Client: My target is Gel scht from the Telluria group, possibly a single domain of it: MSALLVGGAALAAGPDDPSVQIKAPQASYKLHAQEFRDFAYVYVLANAQAIRFTQTGRRYWASLGSADKVELYPVAANVFVTQAGARVEFSDQGEQVAIDNFERLPSSAALGASKVRMVAAR

My starting nanobody is: EVQLVESGGGVVQPGGSLRLSCAASGFIISDYGMYWYRQAAGIERELIASITRRGSIFYADSVKGRFTISRDNSENTMYLQMNSLRAEDTGLYYCVKRESDERDPFTVDMVWGQGTLVTVSS

Modelled complex:
Amino acid sequence: MSALLVGGAALAAGPDDPSVQIKAPQASYKLHAQEFRDFAYVYVLANAQAIRFTQTGRRYWASLGSADKVELYPVAANVFVTQAGARVEFSDQGEQVAIDNFERLPSSAALGASKVRMVAAR
Amino acid sequence: EVQLVESGGGVVQPGGSLRLSCAASGFIISDYGMYWYRQAAGIERELIASITRRGSIFYADSVKGRFTISRDNSENTMYLQMNSLRAEDTGLYYCVKRESDERDPFTVDMVWGQGTLVTVSS
């Protein structure tokens, strides 16, 4: 029985390997430098959880409570999606946010539910 | 000193109406997001309505169509008109002010009133 681990250089898969074709959601919109500024706040949800939105470089993140952050991919100036399929839409110049498929965020309180919509304000 | 004083709670039969008031002092109510929370016995506090600085309004699904949030900026007072009351609306209703600071957008400080009790029983 061989437990040989090959170093990181051996992890390069061939270009036609269908098992490595899994793709993160693609951003279909590119925000200008200051467009996320109105959204980079903590919002208080109807269930009393807090959700934080941050920007690091050209990447955007959401963090529910103390959960690990999840990446947001912009699809419009005010709309973002996660790899798991949660959809985040800001309104009122960032004063409110609506989250569709809320149960798909890490540490959501909506275990077992589907198509949960959550609204928050800052 | 910031203060929020709720009033208007009482005992009402199912189908009845109440109007809650939240008189604010120490700040200008229209400069902040304002919230109504309720807490029933044995249940976590629940956001039921909010109004943003810009006037955008949110209602929880459980009260949508029956409750109306408003504010009177000349009286520095927020209201919650509660119609078609149900037994499950029984609880302690809190007026809440959200601190928002553009220099520290991740502050989740909230100022809570003392609450006003609403009892819906036959």

How does it sit?

Consultant: Every structure and outcome here is computed, not measured in an assay. Numbering is sequential along each chain, not by an antibody scheme. The binder's CDR2 meets the target's acidic D92 and E95 and reaches V119. CDR3 lies along target A40, Y41 and V42, while framework L47 pairs its backbone with target A46.

Client: Binder S56 hydrogen-bonds to target D92. How would you categorise S56L?

Consultant: Affinity-reducing, by prediction. The variant has no reliable pose. Leucine lacks serine's hydroxyl and probably suits this polar spot poorly.

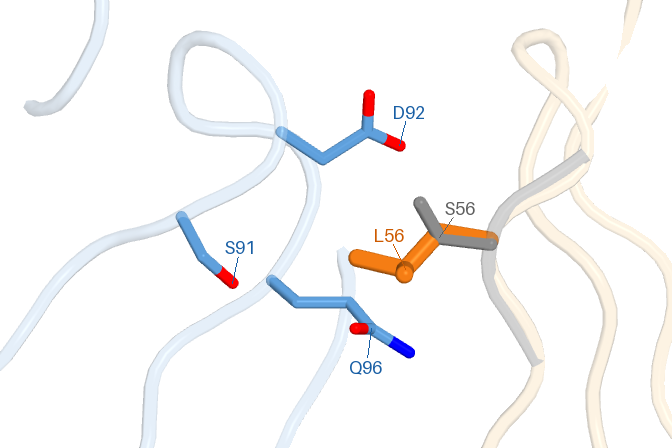
S56L laid onto the earlier design's pose, with the old side chain gray, the new one orange and target S91, D92 and Q96 blue. Each close-up shows one of several predicted models, with close polar atoms joined by dashes; some don't hold up in repeat predictions, and the text doesn't count them.

Client: Binder R53 forms a salt bridge with target E95, near target R122. Is R53K a stronger binder, weaker, or no different?

Consultant: A weaker predicted binder, with no dependable placement. Lysine keeps the charge, so arginine's reach or forked tip may matter in this design.

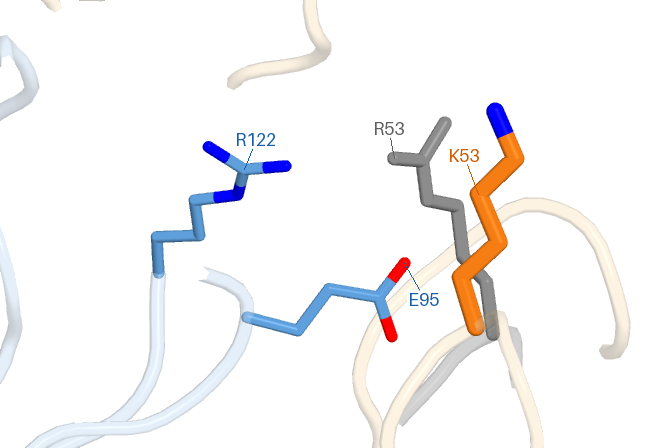
R53K with target E95 and R122.

Client: Back at the serine touching target D92, is S56K an improvement or a regression?

Consultant: A predicted regression, and the pose is uncertain. Lysine might seem a natural partner for aspartate, but the site may need something small. The starting design remains the baseline.

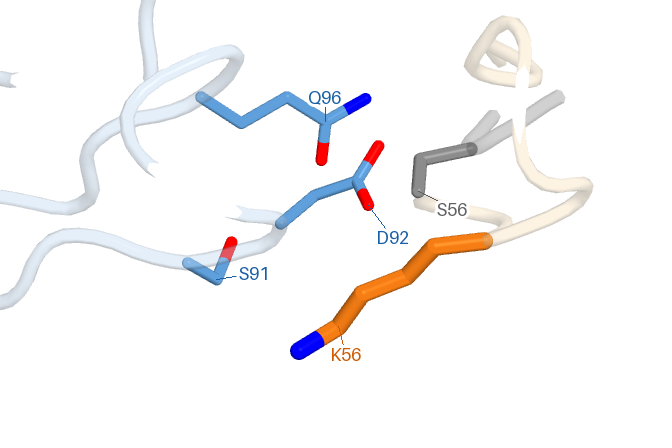
S56K with target S91, D92 and Q96.

Client: Binder F58 rests against target A46 and V119, while P105 touches target Y41 and shares a backbone hydrogen bond with V42. Does F58L/P105A raise, lower or preserve binding?

Consultant: It raises predicted binding, and both changes enter the baseline. L58 meets target Q96 and V119, while A105 grazes target V42 and R52. Binder Y37 gains contact with target A48, binder T52 switches its hydrogen bond from target D92 to E95, and R53 loses its salt bridge. The interface seems to resettle, but neither change can be credited alone.

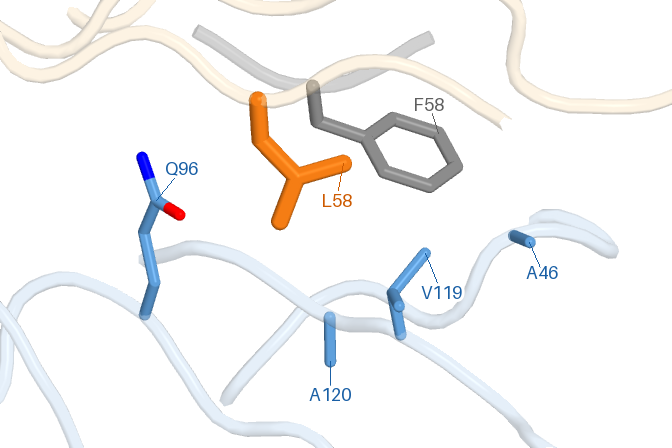
F58L with target A46, Q96, V119 and A120.

Client: Binder R54 hydrogen-bonds to target Q93 and forms a salt bridge with E95, near R122. Does R54S enhance binding?

Consultant: No, predicted binding is essentially unaltered, so R54 stays. Serine hydrogen-bonds to target E95, and removing a positive charge near R122 may offset the lost bridge.

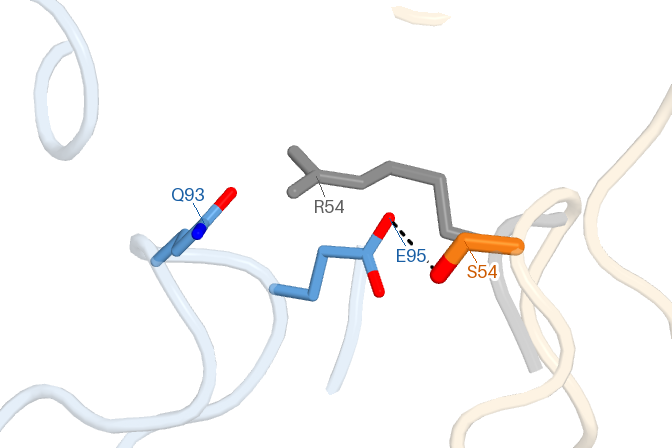
R54S with target Q93 and E95.

Client: Binder L58 lies against target Q96 and V119. Which category does L58I fall into?

Consultant: Affinity-neutral, as modelled, and leucine stays. Isoleucine keeps both contacts and adds target A121, while binder R54 trades its E95 salt bridge for a backbone hydrogen bond. Similar hydrophobic bulk seems to serve equally well.

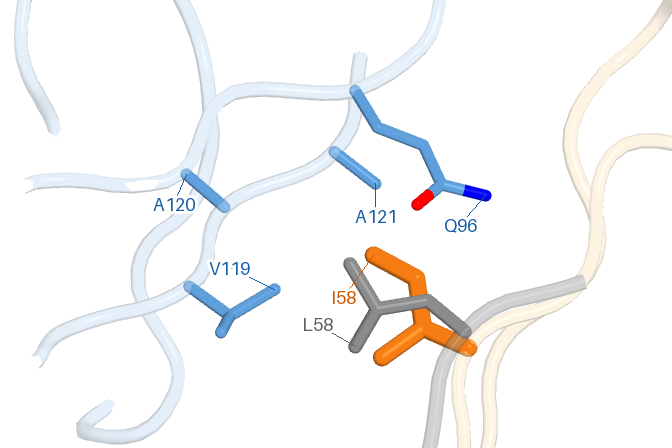
L58I with target Q96, V119, A120 and A121.

Client: Binder S56 now hydrogen-bonds to target D92 and Q96 and touches E95. Is S56D stronger, weaker or unchanged?

Consultant: A far weaker predicted binder, without a trustworthy pose. Aspartate is probably repelled by the two target acids. Together with leucine and lysine, this suggests a site for a small, neutral, polar residue.

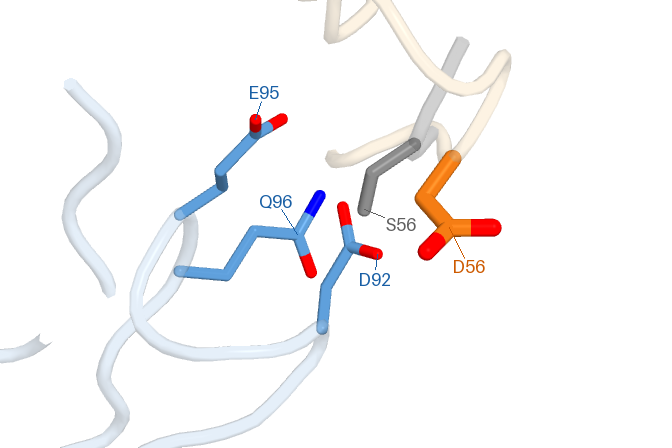
S56D with target D92, E95 and Q96.

Client: In CDR3, F106 leans on target R52. Is F106E an improvement or a regression?

Consultant: A predicted improvement, and it joins the baseline. E106 only brushes target V42 and R52. Binder R103 gains contact with target R37 and A40, while binder E102 and V108 lose contacts with target V42 and V44, respectively. An acid may suit the positive surroundings of R52, though no salt bridge appears.

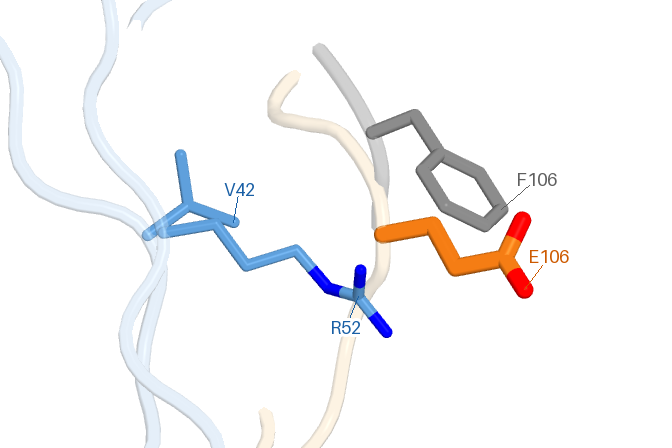
F106E with target V42 and R52.

Client: In CDR1, Y35 touches target V44. Does Y35M raise, lower or preserve binding?

Consultant: It preserves predicted binding, and Y35 stays. Methionine also meets V44, as binder V108 does again, so the aromatic ring seems dispensable.

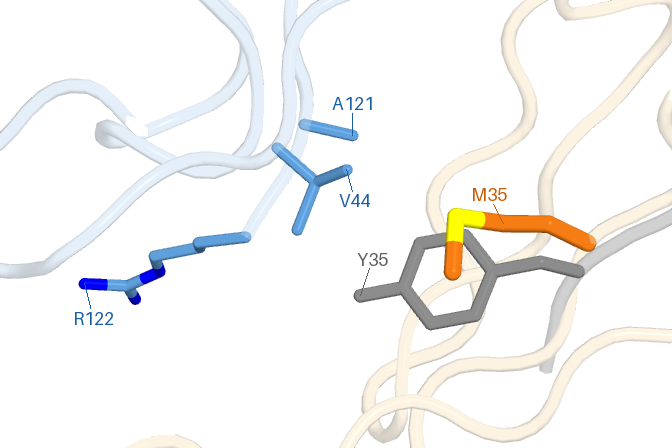
Y35M with target V44, A121 and R122.

Client: Binder A105 hydrogen-bonds through its backbone to target R52. Does A105Y enhance binding?

Consultant: No, predicted binding is diminished. Tyrosine hardly reaches R52, binder D101 loses its salt bridge with target R122, and R103 no longer rests on target R37. The bulky ring may displace the loop.

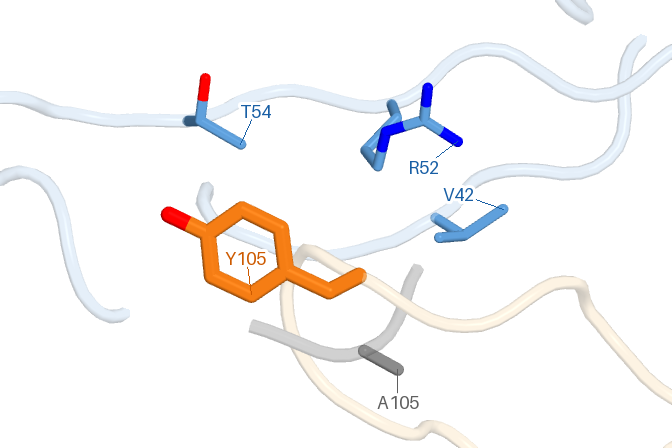
A105Y with target V42, R52 and T54.

Client: Binder L58 contacts target Q96 and V119. In CDR3, R98 hydrogen-bonds to the backbone of target V42 and lies against R122. How do you categorise L58K/R98H?

Consultant: Strongly affinity-reducing in the prediction, with no reliable pose. A charge on a hydrophobic contact or the loss of arginine's reach could each hurt, and this variant cannot separate them.

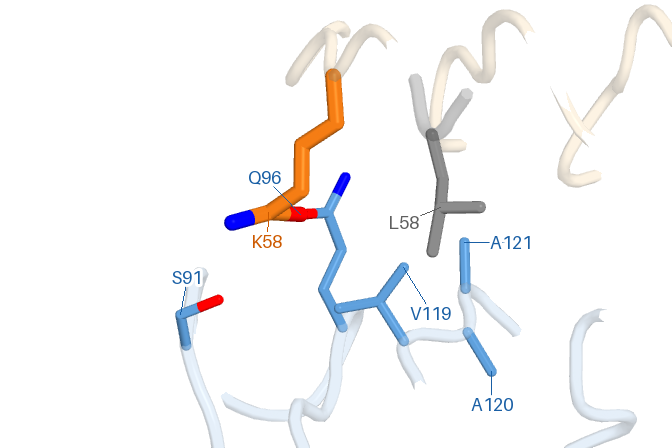
L58K with target Q96, V119, A120 and A121.

Client: Binder D101 touches target Y41 and bridges to R122. With L58 still on target Q96 and V119, is L58V/D101G stronger, weaker or unchanged?

Consultant: A far weaker predicted binder. Valine keeps leucine's partners, but glycine loses the salt bridge and scarcely meets Y41. Binder S56 also loses its hydrogen bond to target Q96, although R53 regains its E95 bridge. Losing D101's charge is a plausible cause, but the smaller valine may contribute.

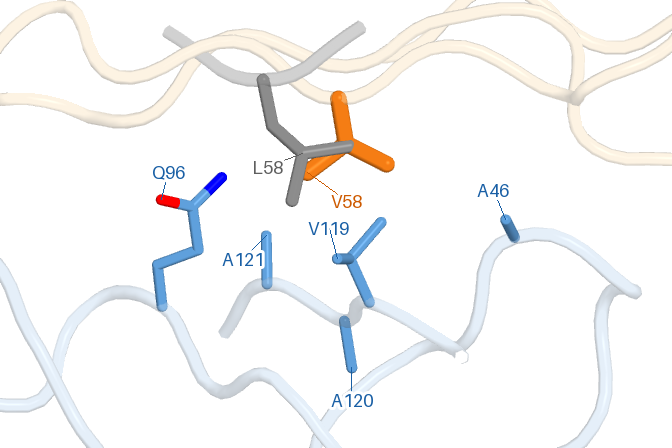
L58V with target A46, Q96, V119, A120 and A121.

Client: Binder R103 lies across target R37, A40 and Y41, hydrogen-bonding to Y41 and the R37 backbone. R98 holds target V42 and R122. Is R98V/R103L an improvement or a regression?

Consultant: A large predicted regression, and no dependable pose emerges. Neither hydrophobic side chain can replace arginine's hydrogen bonds, which may explain it, though each change's share is unknown.

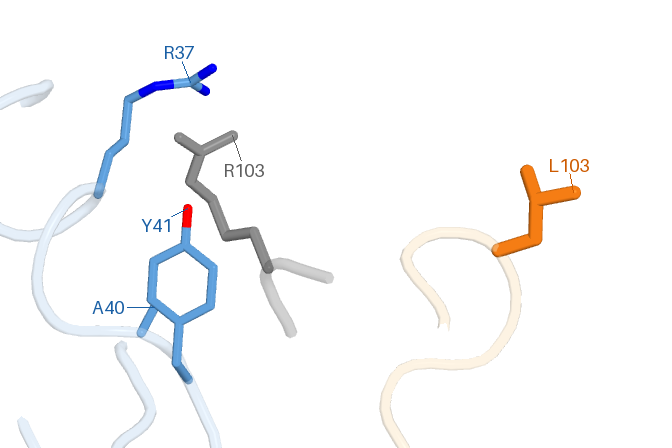
R103L laid onto the earlier design's pose, with target R37, A40 and Y41.

Client: In CDR3, M110 sits against target V44. What does M110L do to binding?

Consultant: It raises predicted binding and is carried forward. Leucine touches the same V44, so the contacts don't explain the gain. Its less flexible side chain may simply fit better.

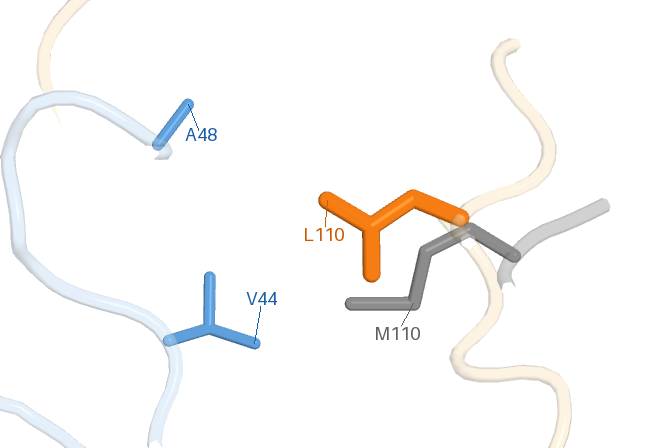
M110L with target V44 and A48.

Client: Binder R103 still spans target R37, A40 and Y41. Does R103K enhance binding?

Consultant: No, computed binding is essentially unaltered, and R103 stays. Lysine only skims A40 and Y41, and binder D104 loses its backbone hydrogen bond with target A40. Those contacts seem less essential than they look.

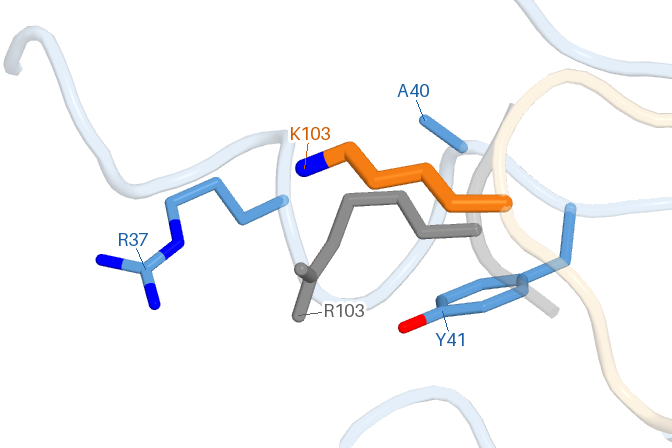
R103K with target R37, A40 and Y41.

Client: How would you categorise L58K alone, replacing the leucine against target Q96 and V119?

Consultant: Affinity-reducing, as predicted. Lysine keeps Q96 but loses V119, and binder I57 loses its backbone hydrogen bond to Q96. Hydrophobic contact probably matters here. The steeper fall with L58K/R98H suggests R98H also hurts, though the baselines differ.

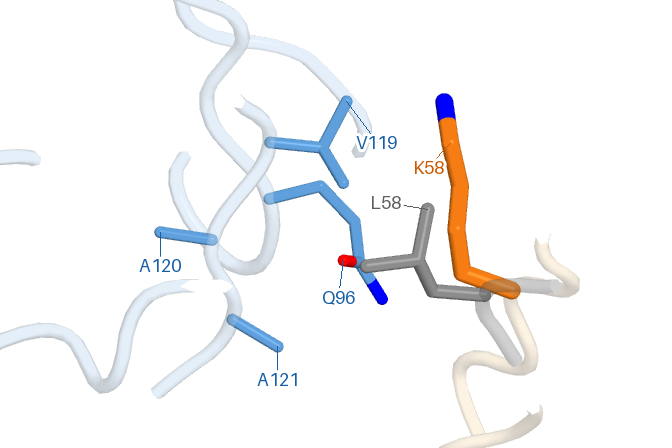
L58K with target Q96, V119, A120 and A121.

Client: Binder R54 has a hydrogen bond to target Q93 and a salt bridge with E95. Is R54K an improvement or a regression?

Consultant: A predicted improvement, and it becomes the baseline. Lysine rests against target E95, near the like-charged R122, and keeps neither bond. The contacts don't account for the gain.

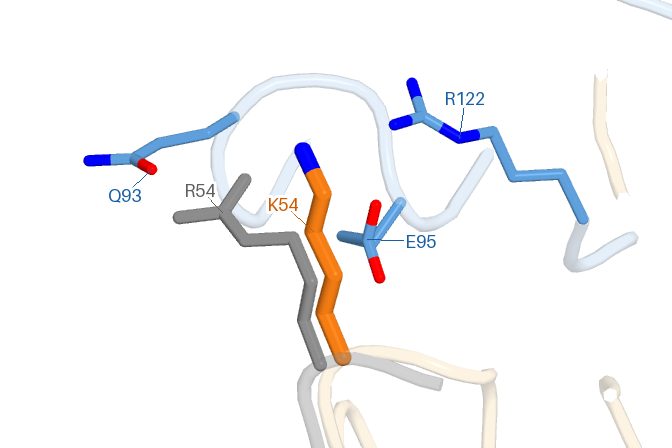
R54K with target Q93, E95 and R122.

Client: Which design ranks best overall?

Consultant: The one carrying R54K/F58L/P105A/F106E/M110L. Its predicted binding is far better than the starting design's, and its interface is confidently modelled: EVQLVESGGGVVQPGGSLRLSCAASGFIISDYGMYWYRQAAGIERELIASITRKGSILYADSVKGRFTISRDNSENTMYLQMNSLRAEDTGLYYCVKRESDERDAETVDLVWGQGTLVTVSS

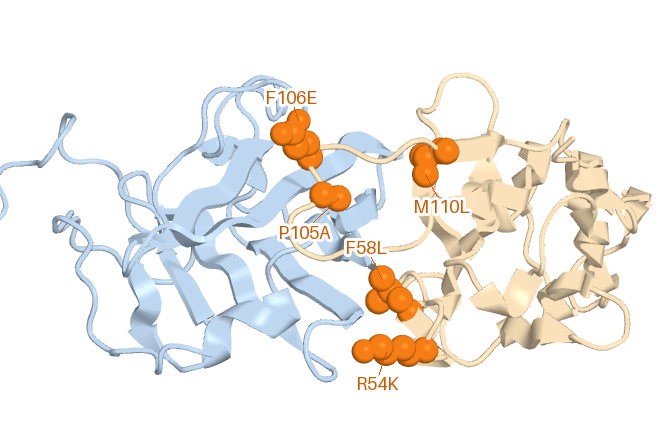
The whole final complex, with the target pale blue, the binder pale orange and side chains that differ from the start as orange spheres.

Client: What does this target want from a binder?

Consultant: In CDR2, the predictions favor a small, neutral serine at 56, bonding to target D92 and Q96, and leucine or isoleucine at 58, against target V119. Lysine is preferred at 54, while arginine beats lysine at 53 in the starting design.

In CDR3, they favor keeping R98 by target V42 and D101 paired with target R122, though that evidence comes from paired changes. Arginine or lysine serves at 103. They also favor alanine at 105 and glutamate at 106 beside target R52, and leucine at 110 on target V44. Framework Y37, L47 and W112 complete the interface along target L45, A46 and A48.

They argue against bulk or charge at binder position 56, lysine at 58, a large ring at 105, and replacing both R98 and R103 with hydrophobic residues.